Biochemist: The target is a helix-turn-helix transcriptional regulator from an unclassified Butyrivibrio, possibly just one domain of it.

Target sequence: MFDILGRITELRNERGWSVYRLAKNAKIPQSSMATWYNKELAPPMEAIEKMCMAFGITLAEFFEEKHTDNAETLLAKHRKLADLSQEELAKRAGISVESICAYEQGKRDISRAQYRIVKRLASVLECNADDIVENS

Starting minibinder: MSKEKKLSKEERKLLKKAVKDFNRLFKKYAKEILKMSPSAFLDIIYNEVQKLKKHSKAAAKELRKVGLAFYRAWKEKKKKQ

A model of the two together, with the target as the first chain:
């Protein structure tokens, strides 16, 4: 899933900013920044907004995927959002765990899957079929 | 409205705050959000749900439903552009 602290670190390194400098520029308490980094916690969205302002970027630019995160499929993201393992999704959708794994890895093209399979996956994930079938 | 497990008063308060914060974000950044990829939009929802989950799994489940409703509305609005 998206690495918020990794993205923040990337953006401050591009500007040559320490954590201290970022906190100062974003008007965020030093102790808050230290806590998030030390405990590997996602900052609250209000803090991310302040950091985006300090970096001079939009929220959309902050969350844009630019590397290996592009390999994570919409199926995988919806499954994780539903708090399901691959095994539990497979069991509830009535397909093999191997098929789920292959779809999530992009080894098997979910856009070519039988309609009934995609509908079962979408039903379990409480989304629509077009939410997990992506032509990027 | 939901007939799922009832939330305590404290859990409802946490959920209400999380939903308010979510609404504020999407109102303030409406134009930016329409330019986001579906993947980026889901990442925002996931992060908010995971933060709430640390306090209440039940409230996080409700926040997920709210987030997916926003995601659905966002996809429909994006298609009309």
């Amino acid at each position: 899933m998206f690495d918020i602290l990794g993205r923040i670190t990337e953006l401050r390194n591009e500007r040559g900013w320490s954590v201290y400098r970022l906190a100062k520029n974003a008007k965020i308490p030093q102790s808050s920044m230290a806590t998030w980094y030390n405990k590997e916690l996602a900052p609250p969205m209000e803090a991310i907004e302040k950091m985006c302002m300090a970096f001079g970027i939009t929220l959309a630019e902050f969350f844009e995927e630019k590397h290996t995160d592009n390999a994570e499929t919409l199926l995988a993201k919806h499954r994780k959002l539903a708090d399901l393992s691959q095994e539990e999704l497979a069991k509830r959708a009535g397909i093999s765990v191997e098929s789920i794994c292959a779809y999530e890895q992009g080894k098997r093209d979910i856009s070519r899957a039988q309609y009934r399979i995609v509908k079962r996956l979408a039903s379990v994930l409480e989304c629509n079929a077009d939410d997990i079938v992506e032509n990027s | 409205m939901s007939k799922e497990k009832k939330l305590s008063k404290e859990e409802r308060k946490l959920l209400k705050k999380a939903v308010k914060d979510f609404n504020r974000l999407f109102k303030k950044y409406a134009k930016e959000i329409l330019k986001m990829s579906p993947s980026a939009f889901l990442d925002i929802i996931y992060n908010e749900v995971q933060k709430l989950k640390k306090h209440s799994k039940a409230a996080a489940k409700e926040l997920r439903k709210v987030g997916l409703a926003f995601y659905r509305a966002w996809k429909e609005k994006k298609k009309k552009q």

How does the binder sit?

Structural biologist: Its second helix runs along the target's Met45, Phe63, Lys77 and Leu81. The first lies against target Glu49 and Leu59, and the third offers positive side chains to target Glu126, Asp130 and Asp131. Every structure and binding effect here is computed, not measured. Each trial modifies the best design so far, the parent.

Biochemist: What happens in the first trial, with phenylalanine in place of the binder's Tyr29 and tyrosine in place of Leu42?

Structural biologist: The design is predicted to bind much more weakly. Phe29, in the first helix, still rests on target Glu49 and Leu59. Tyr42, in the second, adds target Leu81 to leucine's partners, Lys77 and His78, but binder Ser39 loses some of its hold on Lys77. The larger ring may displace its neighbors.

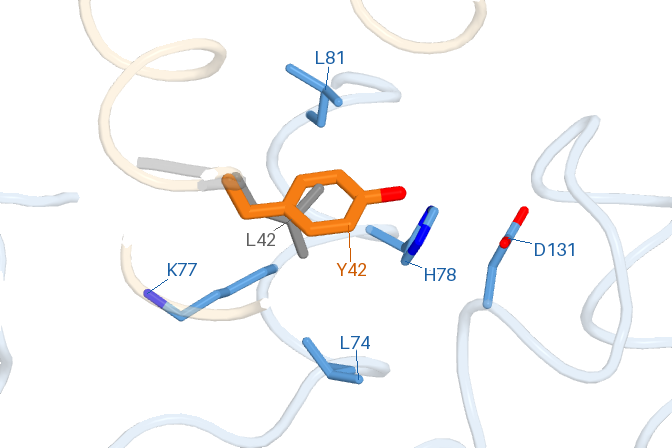
Tyrosine in place of Leu42 near target Lys77, His78 and Leu81, with the old side chain gray, the new one orange and target residues blue. In every panel, a dashed line is a polar contact in that particular model; only those that persist from model to model count as bonds in the text.

Biochemist: And tryptophan in place of Pro38, with asparagine in place of Lys53?

Structural biologist: Expect a much weaker binder. Both sit in the second helix. Trp38 keeps target Leu74 and reaches Glu134 and Ser136, but Asn53 cannot form lysine's salt bridge with target Asp83. Binder Arg24 also loses its bridge to target Glu49. Those lost charge pairs may outweigh the added surface.

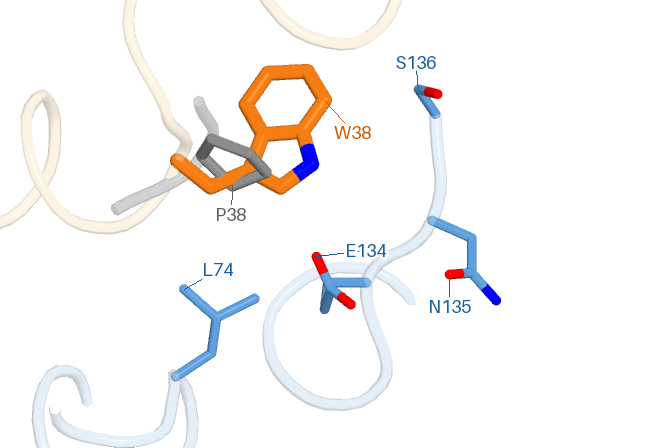
Tryptophan in place of Pro38, beside target Leu74, Glu134 and Ser136.

Biochemist: What about glutamine in place of Leu42 and valine in place of Glu48?

Structural biologist: Predicted binding is much weaker. In the parent, these second-helix residues lie against target Lys77 and His78, and Met45, respectively. The variant cannot be placed reliably on the target, so its contacts offer no explanation.

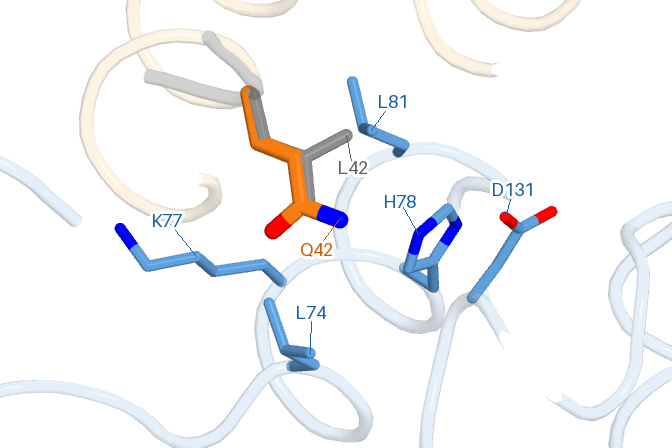
Glutamine in place of Leu42, with target Lys77, His78 and Leu81.

Biochemist: In the third helix, phenylalanine in place of Leu68 and leucine in place of Tyr71?

Structural biologist: It is predicted to bind about as tightly, so the parent stays. Phe68 keeps target Leu81 and gains His78, while Leu71 only grazes tyrosine's partners, target His78 and Asp131. One ring may compensate for the other.

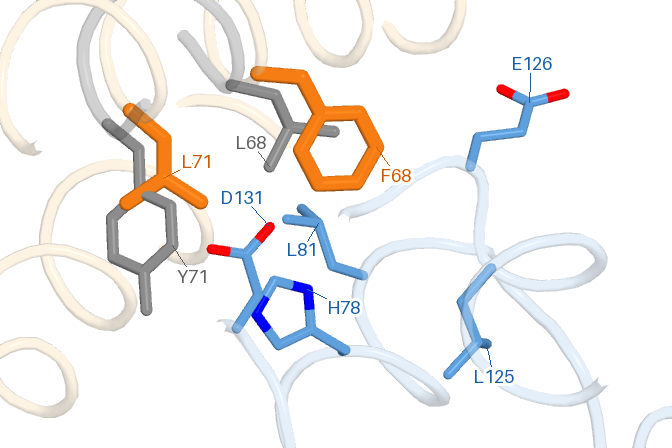
Phenylalanine in place of Leu68 and leucine in place of Tyr71, near target His78, Leu81 and Asp131.

Biochemist: How about histidine in place of Tyr29 and glutamine in place of Lys54?

Structural biologist: This is expected to be a stronger binder, and both replacements enter the parent. His29 preserves the packing against target Glu49 and Leu59 and adds a hydrogen bond to Glu49. A polar ring plausibly suits this half-acidic, half-oily spot. In the second helix, Lys54 only brushed target Leu41 and Gln54 has no lasting partner, so histidine is the likelier contributor, though it isn't tested alone.

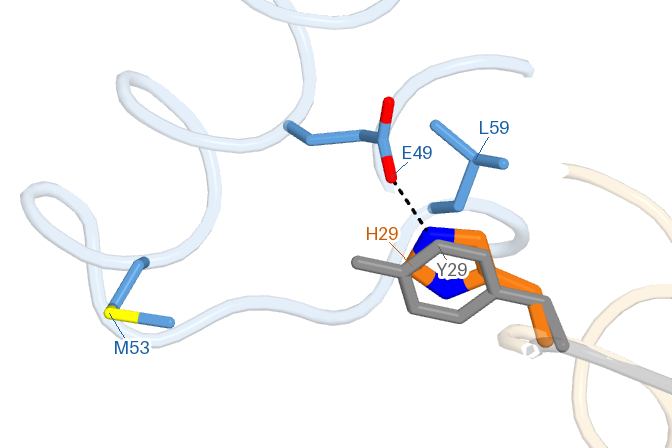
Histidine in place of Tyr29, beside target Glu49, Met53 and Leu59.

Biochemist: Then methionine in place of Ile44 and tyrosine in place of Lys51?

Structural biologist: The design is predicted to bind more tightly, and becomes the parent. Both are second-helix positions. Flexible Met44 reaches target Met45 as well as isoleucine's partner, Phe63. Lys51 hardly touched the target in the previous parent, whereas Tyr51 lies on the loop of Ala42, Pro43 and Pro44; aromatic rings often pack well on prolines. Binder Asn47 and Glu48 gain hydrogen bonds to the target backbone, and binder Lys17 pairs with target Glu46. Either replacement could be responsible.

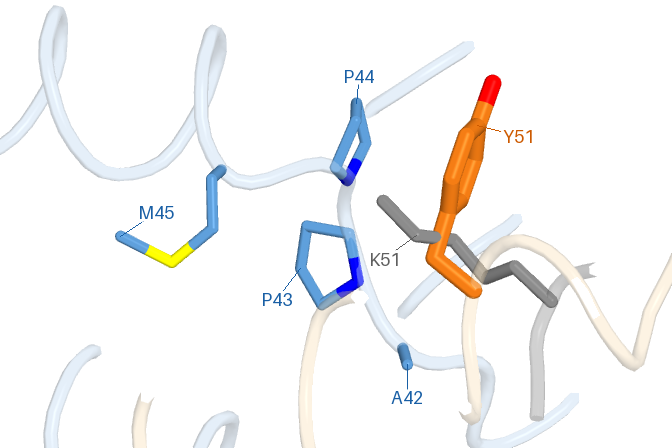
Tyrosine in place of Lys51, by target Ala42, Pro43 and Pro44.

Biochemist: What do alanine in place of Glu48 and lysine in place of Arg72 do?

Structural biologist: Predicted binding is essentially unchanged, and neither is kept. Ala48 gives up the backbone hydrogen bond and most of the packing with target Met45. Lys72, in the third helix, loses arginine's salt bridge to target Asp131 and just skims Asn128. Those interactions appear dispensable here.

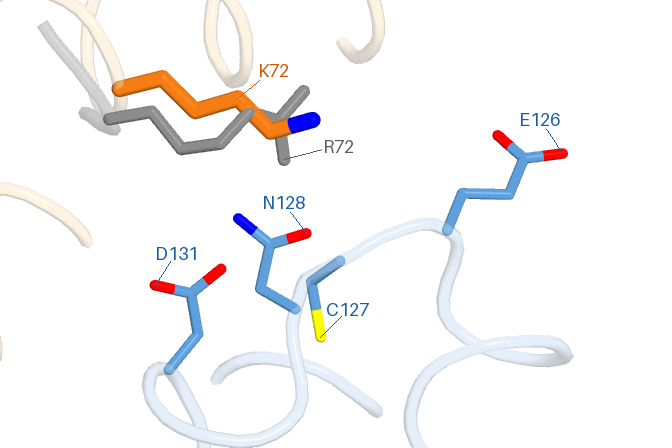
Lysine in place of Arg72, near target Asn128 and Asp131.

Biochemist: And tyrosine in place of Met44, with lysine in place of Arg64?

Structural biologist: That is expected to be a far weaker binder. Tyr44 keeps target Met45 and Phe63. In the third helix, Arg64 covered target Leu81 and Ala82, hydrogen-bonded to the Leu125 backbone and paired with Glu126; lysine retains only Leu81. Charge alone seems no substitute for arginine's reach and branched tip, though the rigid tyrosine may also hurt.

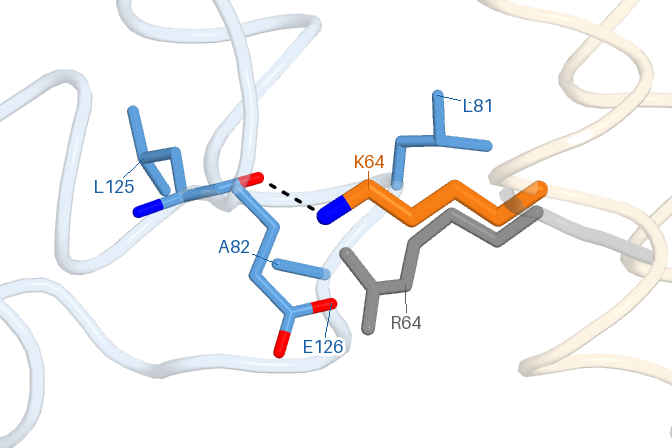
Lysine in place of Arg64, with target Leu81, Ala82, Leu125 and Glu126.

Biochemist: What of methionine in place of Glu32 and asparagine in place of Leu42?

Structural biologist: The pair is predicted to bind much more weakly. Met32, in the first helix, extends from target Thr58 onto Leu59 and Ala60. Short, polar Asn42 keeps target Lys77 but loses His78, and binder Ser39 lets go of target Glu65. Losing leucine's nonpolar bulk is a plausible cause.

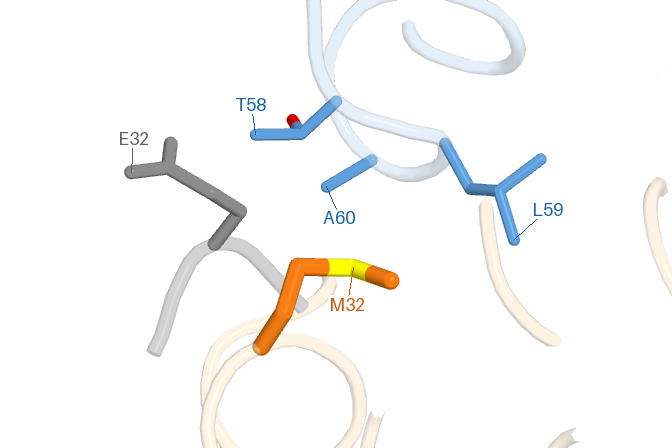
Methionine in place of Glu32, beside target Thr58, Leu59 and Ala60.

Biochemist: Next, methionine in place of Gln54 and glutamine in place of Arg72?

Structural biologist: A weaker binder is expected. In this parent, Gln54 rests on target Leu41 and Ala42 and hydrogen-bonds to the Ala42 backbone. Methionine lacks that amide and only grazes Leu41, while binder Tyr51 slips off target Ala42 and Pro43. Gln72 trades the salt bridge for hydrogen bonds to target Asn128 and Asp131. Since that bridge seemed expendable earlier, I suspect the loosened loop.

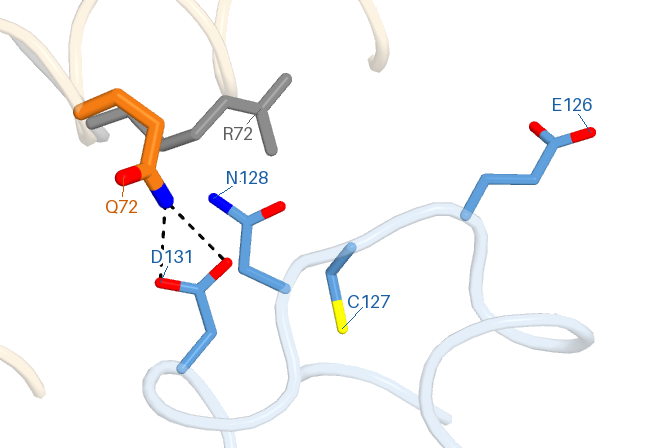
Glutamine in place of Arg72, near target Asn128 and Asp131.

Biochemist: And leucine in place of Glu32, with lysine in place of Arg72?

Structural biologist: This one is predicted to bind more weakly. Leu32 still touches target Thr58, and Lys72 loses target Asp131 without finding another partner. Binder Lys28 and His29 both lose contact with target Glu49. Lys72 was tolerated in another pairing, which tentatively points to Leu32 unsettling the first helix.

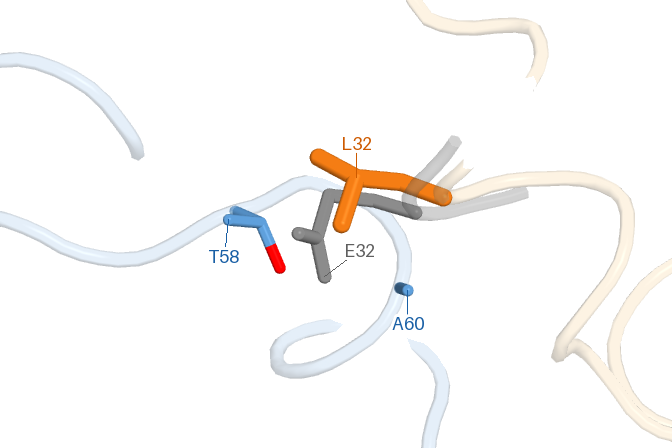
Leucine in place of Glu32, beside target Thr58 and Ala60.

Biochemist: What follows from proline in place of Lys28 and arginine in place of Lys75?

Structural biologist: Much weaker binding is predicted. Pro28 removes a salt bridge to target Glu49 and probably distorts the first helix, since proline lacks the backbone hydrogen a helix needs. Arg75, in the third helix, keeps lysine's bonds to target Asp130 and Asp131 and adds a bridge to Glu134, so proline is the likelier problem.

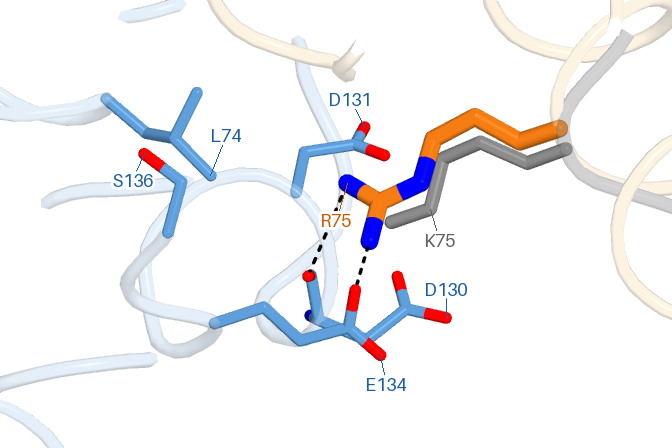
Arginine in place of Lys75, with target Asp130, Asp131 and Glu134.

Biochemist: How about serine in place of Tyr51 and methionine in place of Arg64?

Structural biologist: The result is expected to be a much weaker binder. Ser51 hydrogen-bonds to the target's Ala42 backbone but no longer covers the prolines. Met64 preserves packing on target Leu81 and Ala82, yet cannot make arginine's polar links to Leu125 and Glu126. Both losses could matter.

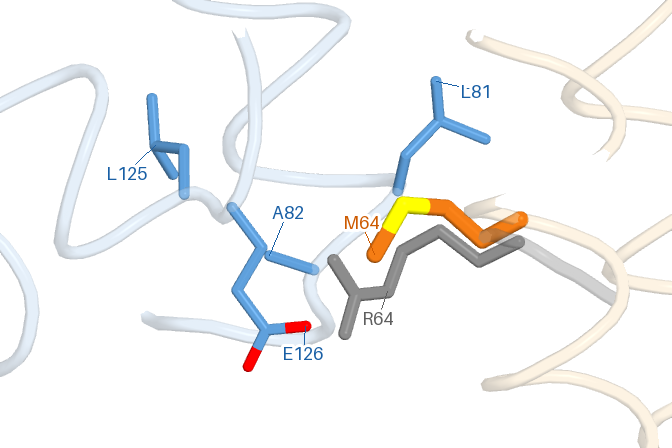
Methionine in place of Arg64, near target Leu81, Ala82, Leu125 and Glu126.

Biochemist: And tyrosine in place of Asp43, with aspartate in place of Tyr51?

Structural biologist: It is predicted to bind far more weakly. Tyr43, in the second helix, keeps target Phe2, Phe63 and Lys77 and adds Met1 and a hydrogen bond to Glu65, but forfeits the salt bridge to Lys77. Asp51 touches only target Pro44, and a small charged group probably suits that nonpolar loop poorly.

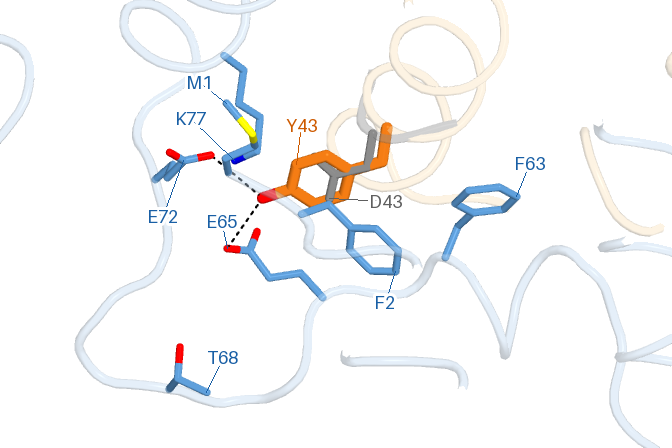
Tyrosine in place of Asp43, among target Met1, Phe2, Phe63, Glu65 and Lys77.

Biochemist: What about isoleucine in place of Leu42 and leucine in place of Tyr51?

Structural biologist: Weaker binding is predicted. Ile42 keeps target Lys77 and His78. Leu51 holds only target Pro44, and binder Gln54 loses its contact with target Leu41 and its bond to Ala42. The loop seems to need a broad ring, beyond mere hydrophobicity.

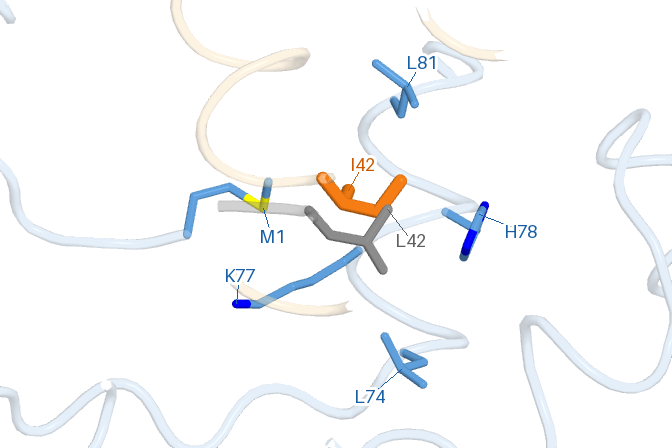
Isoleucine in place of Leu42, beside target Lys77, His78 and Leu81.

Biochemist: And arginine in place of Lys28, with tyrosine in place of Leu42?

Structural biologist: This is expected to be a weaker binder. Arg28 loses the salt bridge, merely brushing target Glu49 and Met53. Tyr42 adds target Leu74, Leu81 and a hydrogen bond to His78, but binder Ile45 comes off Leu81. The ring may be taking a neighbor's space.

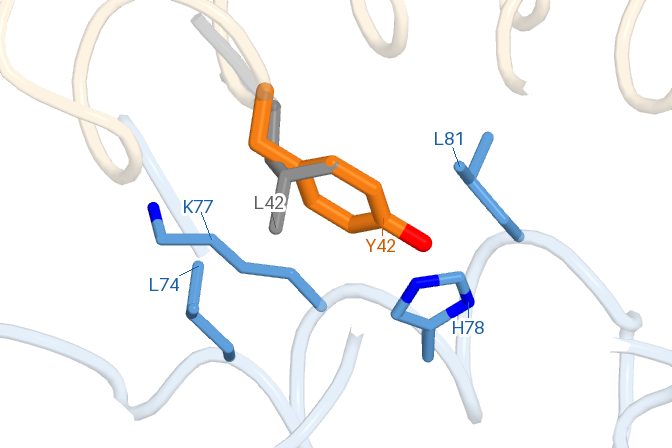
Tyrosine in place of Leu42, with target Leu74, Lys77, His78 and Leu81.

Biochemist: Which design comes out best?

Structural biologist: The sixth trial's, carrying His29, Met44, Tyr51 and Gln54. It is predicted to bind much more tightly than the start, with a confidently modelled interface.

Final sequence: MSKEKKLSKEERKLLKKAVKDFNRLFKKHAKEILKMSPSAFLDMIYNEVQYLKQHSKAAAKELRKVGLAFYRAWKEKKKKQ

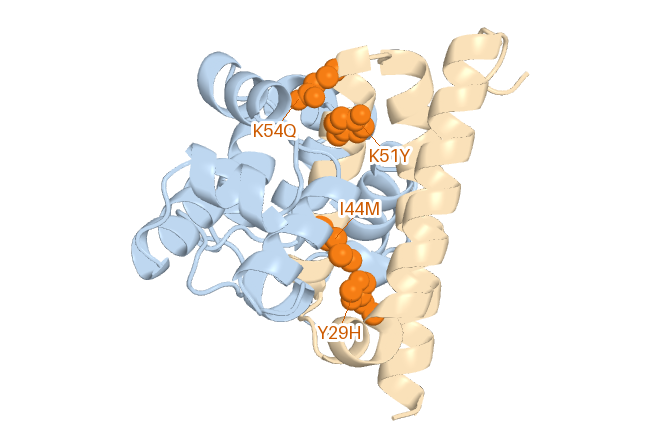
The final complex, with the target pale blue, the binder pale orange and side chains that differ from the start as orange spheres.

Biochemist: So what does this target want?

Structural biologist: With the caution that every replacement came paired, the predictions favor a second helix with leucine at 42 against target Lys77 and His78, aspartate at 43 for Lys77, and flexible methionine at 44 against Met45 and Phe63. The target's proline loop seems best served by binder Tyr51, with Gln54 bonding to its backbone. On the flanks, they favor binder Lys28 and His29 at target Glu49, Glu32 at Thr58, Lys53 at Asp83, and Arg64 spanning Leu81 to Glu126. Binder positions 48, 68, 71 and 72 look more forgiving in some pairings.

They disfavor bulky or polar replacements at binder position 42, smaller side chains at 51, losing arginine at 64, and proline within the first helix. Extra contact area often fails to improve predicted binding when salt bridges or neighboring contacts are lost along the way.